The surface the binder covers is a patch of mixed character on a DUF967 domain protein from Dikarya; the sequence modelled may be one domain of it. One helix offers the acids D35 and D38, with S34 beside them and L42, T45 and R46 further along. A second stretch supplies E170, E174, W175, K177 and T178. The loop residues S2, S3, A4, K7 and A179 fill in the edges. Acids, bases and greasy side chains therefore lie close together, and a binder has to answer all three.

Target sequence: MSSATFKPVAKSPTDLDEILRIEESLVVPHFTTSDAFDLGLLLQTRLADASKPALISIVAPSGLAAPLSPTRTLFQCSARAGVSPDNEVWVARKAQTVFRFGVSSWYMGQKLKGDEKLFAAKFGLSPTDASKYAIHGGAVPVRVKGVEAPVAVVIVSGLSQDEDNGVVVEVLQEWIKTA

The binder is an antibody Fv, a heavy and a light variable domain, each numbered sequentially along its own chain. Structures and outcomes alike are computed, not measured: the effect of each sequence change is inferred from a structure prediction model's view of the interface.

Starting design: VH: QVQLQESGAELVRPGASVKLSCKASGYVYPRSPANWVKQRPGQGLEWIGNINIYDGSTNYNQKFKDKATLTVDKSSNTAYIQLSSPTSEDSAVYYCTRRLLFIYYWGQGTTLTVSA VL: DIQLTQSPALMSASPGEKVTMTCSASSSSDDLYWYQQKPRSSPKPWIYLTSNLASGVPARFSGSGSGTSYSLTISSMEAEDAATYYCQQSIKNPLTFGGGTKLELK

In the starting model, heavy R31 in CDR-H1 forms salt bridges with target D35 and D38, and heavy R99 in CDR-H3 forms one with target E174. Heavy Y29, L101 and F102 supply most of the greasy contact. On the light chain, D31 pairs with target K177, while Y48 rests on target K7. This design is the first incumbent.

The first variant carries three heavy-chain mutations: P to V at position 33, Y to D at position 54 and F to L at position 102. P33, in CDR-H1, lies against target T178. Y54, in CDR-H2, only grazes S34. F102, in CDR-H3, covers K7, E170 and E174, and its backbone hydrogen-bonds to E174. The predicted affinity of this variant, set against the incumbent, comes out far behind, so the incumbent stays. The model settles on no reliable placement, so there are no new contacts to read. One possible factor is the aspartate at 54, which brings negative charge near S34, the neighbor of acidic D35.

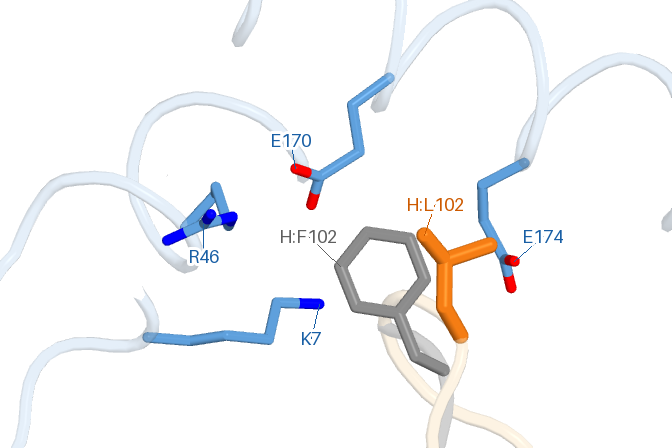
Close-up of heavy F102L, with the old side chain gray, the new one orange and target residues K7, R46, E170 and E174 blue. These views use one predicted model apiece and draw its polar contacts as dashes; the text counts only contacts that most of the models share.

Three mutations are combined here: heavy Y to N at position 54, heavy Y to Q at position 105 and light S to D at position 55. Y54 brushes target S34; heavy Y105 and light S55, in CDR-H3 and CDR-L2, have no lasting target contact. Per the model, the set probably impairs recognition of the target, and the incumbent is kept. N54 and Q105 hold nothing steadily, and light D55 merely skims A4 and T5. Heavy R99 now lies against E174, but heavy R31 loses its packing against D35 and A179. Asparagine is smaller than tyrosine, which may explain the lost touch at S34, though the three changes cannot be separated.

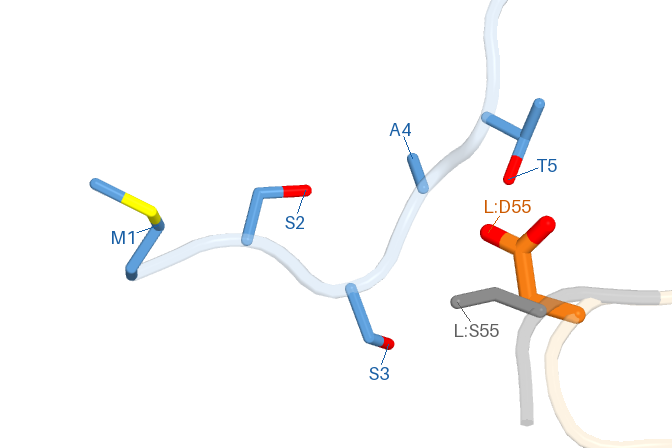
Close-up of light S55D, with target residues M1, S2, S3, A4 and T5.

Two neighbors in CDR-H3 change together: heavy L to I at position 101 and heavy F to I at position 102. L101 nestles against target L42, T45 and R46, and F102 covers K7, E170 and E174. Both backbones hydrogen-bond to E174. Mutation: L101I with F102I | predicted binding call: greatly weakened relative to the incumbent, which stands. No dependable pose emerges. Isoleucine is about as greasy as leucine, so lost hydrophobicity is no obvious explanation at 101, and the model leaves the cause open.

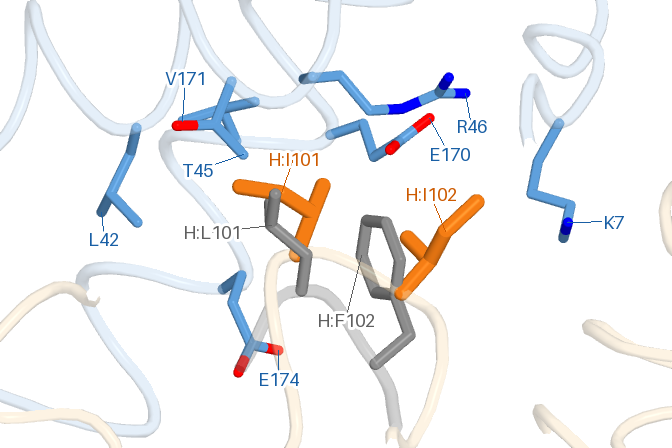
Close-up of heavy L101I and F102I, with target residues K7, L42, T45, R46, E170, V171 and E174.

In CDR-H1, heavy Y becomes L at position 29 and heavy S becomes T at position 32. Y29 leans on target L42 and W175, while S32 just reaches T178. Regarding the target, this variant is predicted to be about as good a binder as the incumbent, which is retained. L29 keeps L42, gives up W175 and meets D38 instead; T32 still only skims T178. Heavy R31 loses its hydrogen bond to the S34 side chain and its packing on D35. Leucine is greasy enough to go on covering L42, which may be why the exchange costs little.

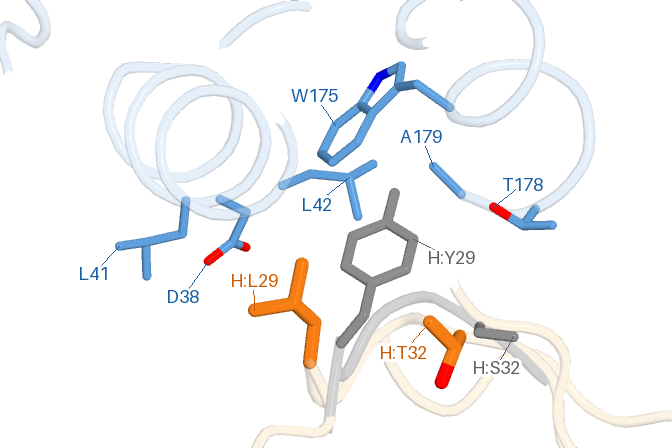
Close-up of heavy Y29L and S32T, with target residues D38, L41, L42, W175, T178 and A179.

Heavy R to K at position 99 is paired with light Y to W at position 48. R99 bridges to target E174 and lies along K177 and T178, despite the like charge of K177. Light Y48, a framework residue, rests on K7. Comment attached to the pair: predicted to hurt binding badly, so the incumbent remains. K99 keeps the salt bridge but loses K177 and T178, while W48 still covers K7. Heavy Y27 gains L41 and heavy F102 gains R46, yet heavy R31 gives up its S34 side-chain hydrogen bond and its packing on D35 and D38. Lysine has the charge of arginine but a slimmer end group, a likely reason for the thinner contact at 99.

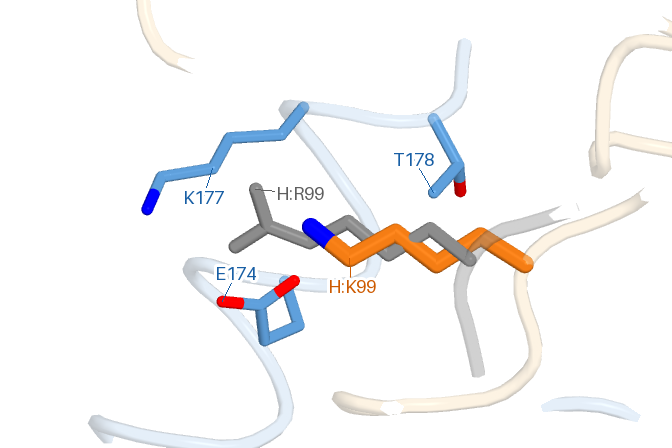
Close-up of heavy R99K, with target residues E174, K177 and T178.

This variant joins heavy L to Y at position 101 with light D to W at position 31. L101 fills the space by target L42, T45 and R46, and light D31, in CDR-L1, forms a salt bridge with K177. The predicted affinity, set against the incumbent, comes out far behind, and nothing is carried forward. The model cannot place the partners with confidence. Tryptophan has no charge to offer K177, so a lost salt bridge may contribute, but the share owed to Y101 is unknown.

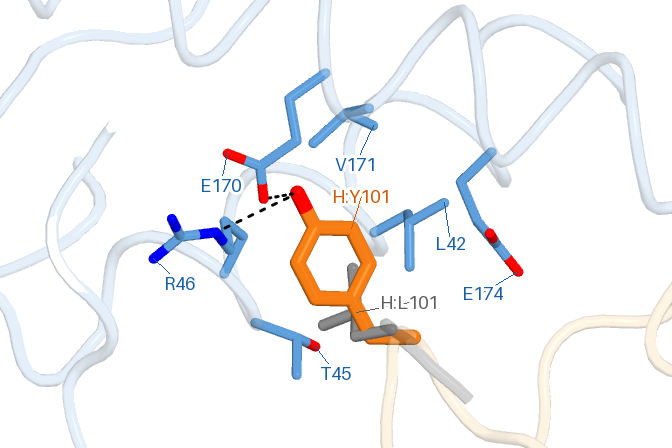
Close-up of heavy L101Y, with target residues L42, T45, R46, E170, V171 and E174.

Two aromatic replacements come next: heavy Y to F at position 27 and light L to F at position 32. Heavy Y27, in CDR-H1, lightly touches target D38, L41, L42 and T45; light L32, in CDR-L1, has no steady contact. Per the model, the pair probably enhances recognition of the target, and both mutations enter the new incumbent. Neither phenylalanine holds a lasting contact of its own. Heavy F102 now also reaches R46, but the contacts do not really explain the gain, nor show which mutation matters.

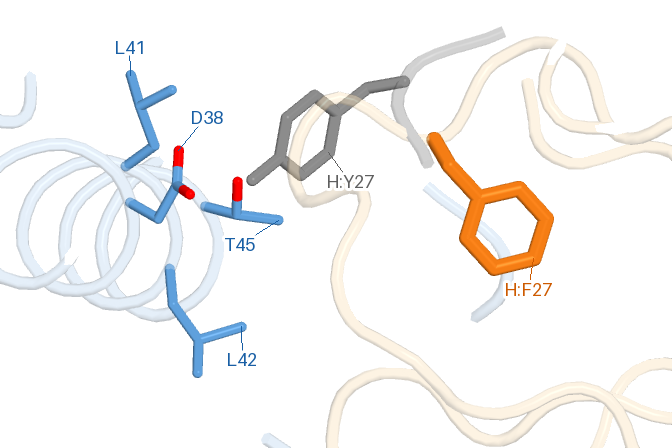
Close-up of heavy Y27F, with target residues D38, L41, L42 and T45.

In CDR-H3 of this new incumbent, heavy F becomes K at position 102 and heavy Y becomes L at position 105. F102 covers target K7, R46, E170 and E174, while Y105 faintly touches S2. Mutation: F102K with Y105L | predicted binding call: greatly weakened relative to the incumbent, which is unchanged. K102 keeps E170 and the backbone hydrogen bond to E174 but abandons K7 and R46; L105 touches nothing steadily, and heavy R31 loses its packing on D35. A positive side chain is probably unwelcome beside K7 and R46.

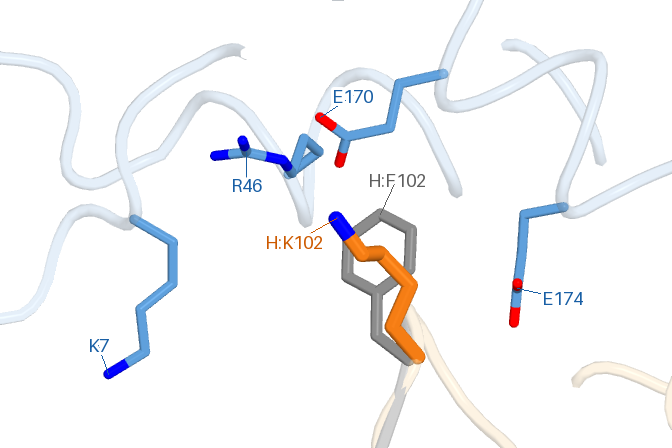
Close-up of heavy F102K, with target residues K7, R46, E170 and E174.

Heavy F to G at position 102 is tried with light A to L at position 54 and light I to L at position 91. F102 has the broad contacts just described. Light A54, in CDR-L2, touches nothing steadily, and light I91, in CDR-L3, skims target K177. Regarding the target, this variant is predicted to be about as good a binder as the incumbent, which is kept. G102 retains only its backbone hydrogen bond to E174, L54 finds no steady contact, and L91 skims K177 as before. Glycine has no side chain to cover K7 or R46, so the even result is surprising; the light-chain mutations may compensate, but the contacts do not show it.

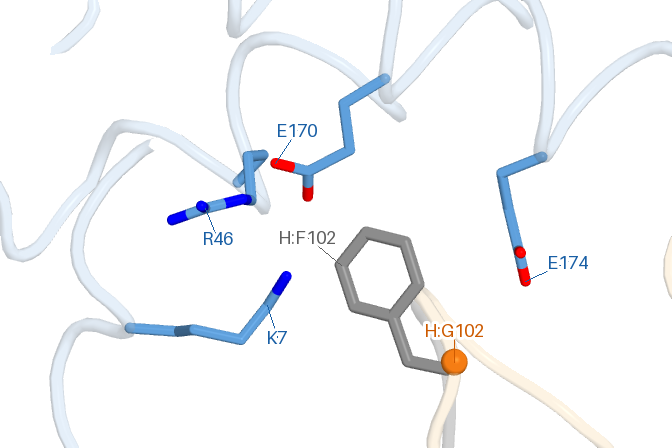
Close-up of heavy F102G, with target residues K7, R46, E170 and E174.

Two heavy-chain contact residues are replaced: R to V at position 31 and F to D at position 102. R31 bridges to target D35 and D38, hydrogen-bonds to the S34 side chain and backbone, and lies against W175 and A179. F102 spans K7, R46, E170 and E174. Comment attached to the pair: predicted to hurt binding severely, so the incumbent holds. No trustworthy pose remains. Valine cannot pair with the two acids, and aspartate adds negative charge beside E170 and E174, so unfavorable charge is the likely reason.

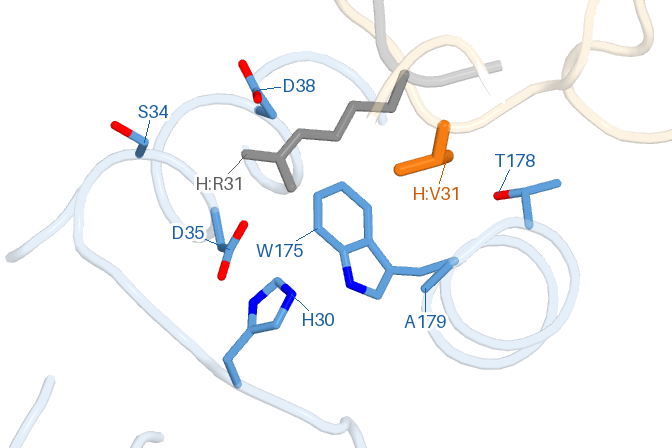
Close-up of heavy R31V, with target residues H30, S34, D35, D38, W175, T178 and A179.

Heavy V to T at position 28 and heavy P to K at position 30, both in CDR-H1, join light I to L at position 91. V28 brushes target L41 and T45, P30 brushes D38, and light I91 skims K177. The predicted affinity, set against the incumbent, comes out ahead, and all three mutations are carried forward. T28 and K30 make no steady contacts, and L91 still only skims K177, but heavy Y54 now hydrogen-bonds to S34. Lysine's positive charge near D35 and D38 may help from a distance, though the individual contributions remain unresolved.

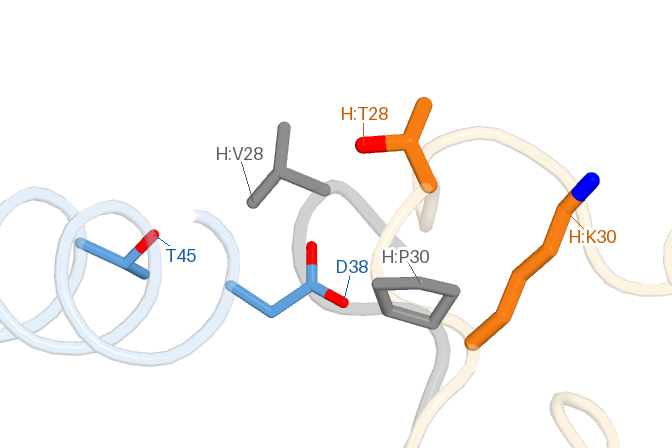
Close-up of heavy V28T and P30K, with target residues D38 and T45.

On this updated incumbent, three heavy-chain mutations are made: Y to N at position 54, L to F at position 101 and F to L at position 102. Y54 hydrogen-bonds to target S34, L101 packs among L42, T45 and R46, and F102 covers K7, R46, E170 and E174. Per the model, the set probably impairs recognition of the target, and the incumbent stays. F101 keeps its old contacts and adds V171. L102 trades K7 and R46 for Q173 while keeping E170 and E174. N54 holds nothing, the whole pose shifts, heavy Y29 turns to T178, and heavy R31 loses the S34 backbone and A179. The shorter asparagine probably cannot replace tyrosine at S34.

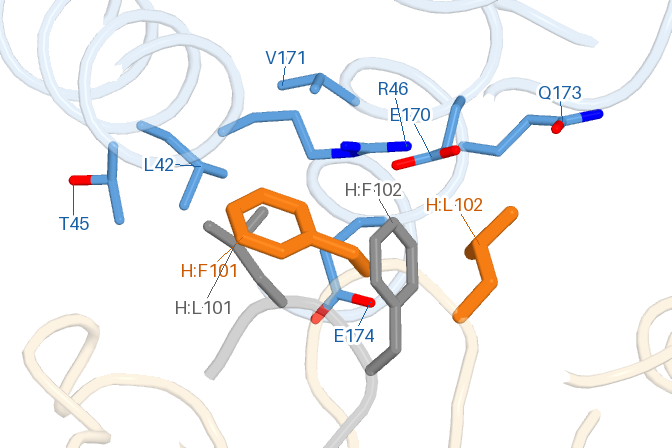
Close-up of heavy L101F and F102L, with target residues L42, T45, R46, E170, V171, Q173 and E174.

Heavy Y to S at position 29, heavy L to N at position 100 and heavy F to G at position 102 are combined. Y29 leans on target L42 and W175, L100 grazes L42 and E174, and F102 spans K7, R46, E170 and E174. Mutation: Y29S with L100N and F102G | predicted binding call: greatly weakened relative to the incumbent, which is retained. S29 hydrogen-bonds to D38, N100 barely reaches E174, and G102 keeps only its backbone bond there. Heavy T28 gains L41 and T45, and heavy R99 packs on E174, but heavy R31 loses the S34 backbone and light S90 loses its backbone bond to K177. Serine is probably too small and polar to cover L42 as tyrosine does.

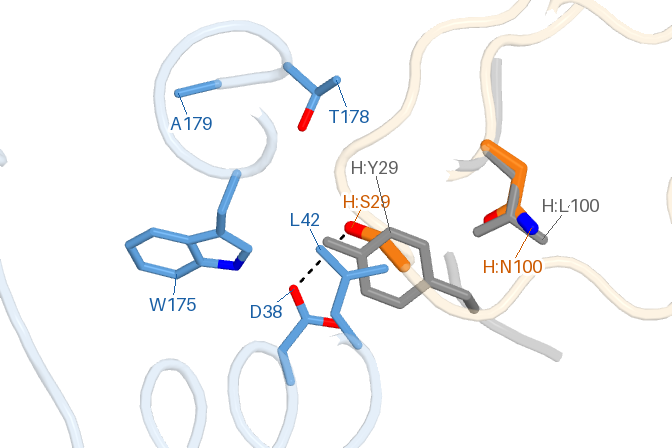
Close-up of heavy Y29S and L100N, with target residues D38, L42, W175, T178 and A179.

Here heavy P becomes Y at position 33, heavy R becomes N at position 99 and heavy L becomes W at position 101. P33 lies against target T178, R99 bridges to E174 beside K177 and T178, and L101 sits among L42, T45 and R46. Regarding the target, this variant is predicted to be a far worse binder than the incumbent, which is unchanged. The model offers no firm pose. Asparagine carries no charge to pair with E174, a likely part of the loss, but the two bulkier replacements may matter too.

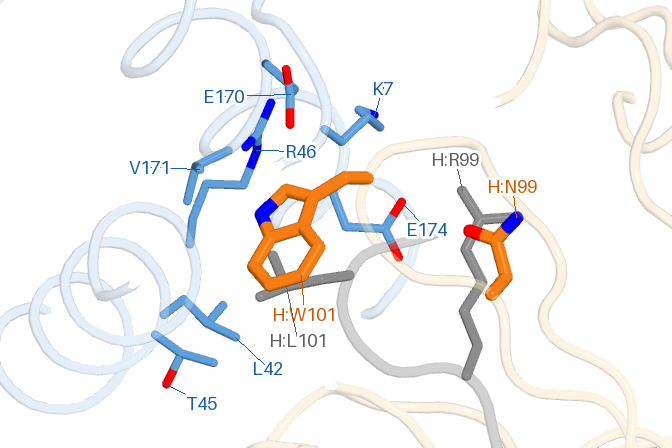
Close-up of heavy L101W and R99N, with target residues K7, L42, T45, R46, E170, V171 and E174.

Heavy F to L at position 102 is combined with light L to S at position 49. F102 covers target K7, R46, E170 and E174, and light L49, in CDR-L2, grazes K7. Comment attached to the pair: predicted to hurt binding badly, so the incumbent stays. L102 keeps only the backbone hydrogen bond to E174, and S49 loses its touch on K7. Heavy Y29 gains a hydrogen bond to T178, and heavy R99 packs on E174. The lost side-chain contacts at 102 cannot be the whole story, since glycine lost them too in a variant predicted to break even.

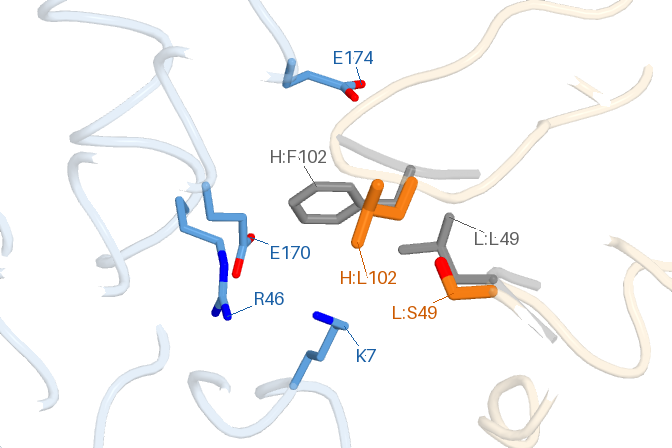
Close-up of heavy F102L and light L49S, with target residues K7, R46, E170 and E174.

The overall best is therefore the incumbent carrying heavy Y27F, V28T and P30K with light L32F and I91L. It is predicted to bind better than the starting design.

Final design: VH: QVQLQESGAELVRPGASVKLSCKASGFTYKRSPANWVKQRPGQGLEWIGNINIYDGSTNYNQKFKDKATLTVDKSSNTAYIQLSSPTSEDSAVYYCTRRLLFIYYWGQGTTLTVSA VL: DIQLTQSPALMSASPGEKVTMTCSASSSSDDFYWYQQKPRSSPKPWIYLTSNLASGVPARFSGSGSGTSYSLTISSMEAEDAATYYCQQSLKNPLTFGGGTKLELK

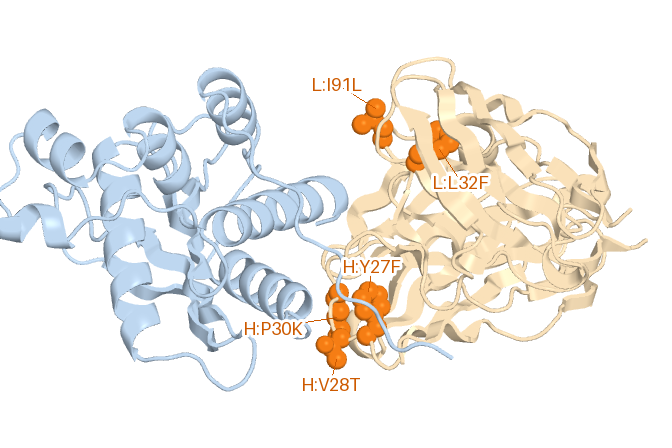
The whole final complex, with the target pale blue, the binder pale orange and the side chains that differ from the start shown as orange spheres.

What this target wants, as far as the predictions favor anything, is charge matched to charge around a greasy center. Heavy 31 calls for arginine to meet D35 and D38, and heavy 99 for arginine to meet E174; lysine and asparagine at 99 both appear only in variants predicted far worse. Light D31 suits K177. Leucine is the favored side chain at heavy 101, by L42, T45 and R46: isoleucine, tyrosine, phenylalanine and tryptophan all sit in losing combinations. Heavy 29 wants a side chain that covers L42, with tyrosine or leucine acceptable and serine doubtful. Heavy 54 favors tyrosine near S34 over aspartate or asparagine. Proline at heavy 33, against T178, and tyrosine at light 48, on K7, are worth keeping, though neither is tested alone. At heavy 102, phenylalanine is the safest choice; glycine breaks even once and fails in other company, while leucine, isoleucine, lysine and aspartate appear only in weakened variants. The changes to avoid are those that remove the arginines' charge or put the wrong charge beside the target's own. Because mutations were always combined, these remain leanings rather than rules for single residues.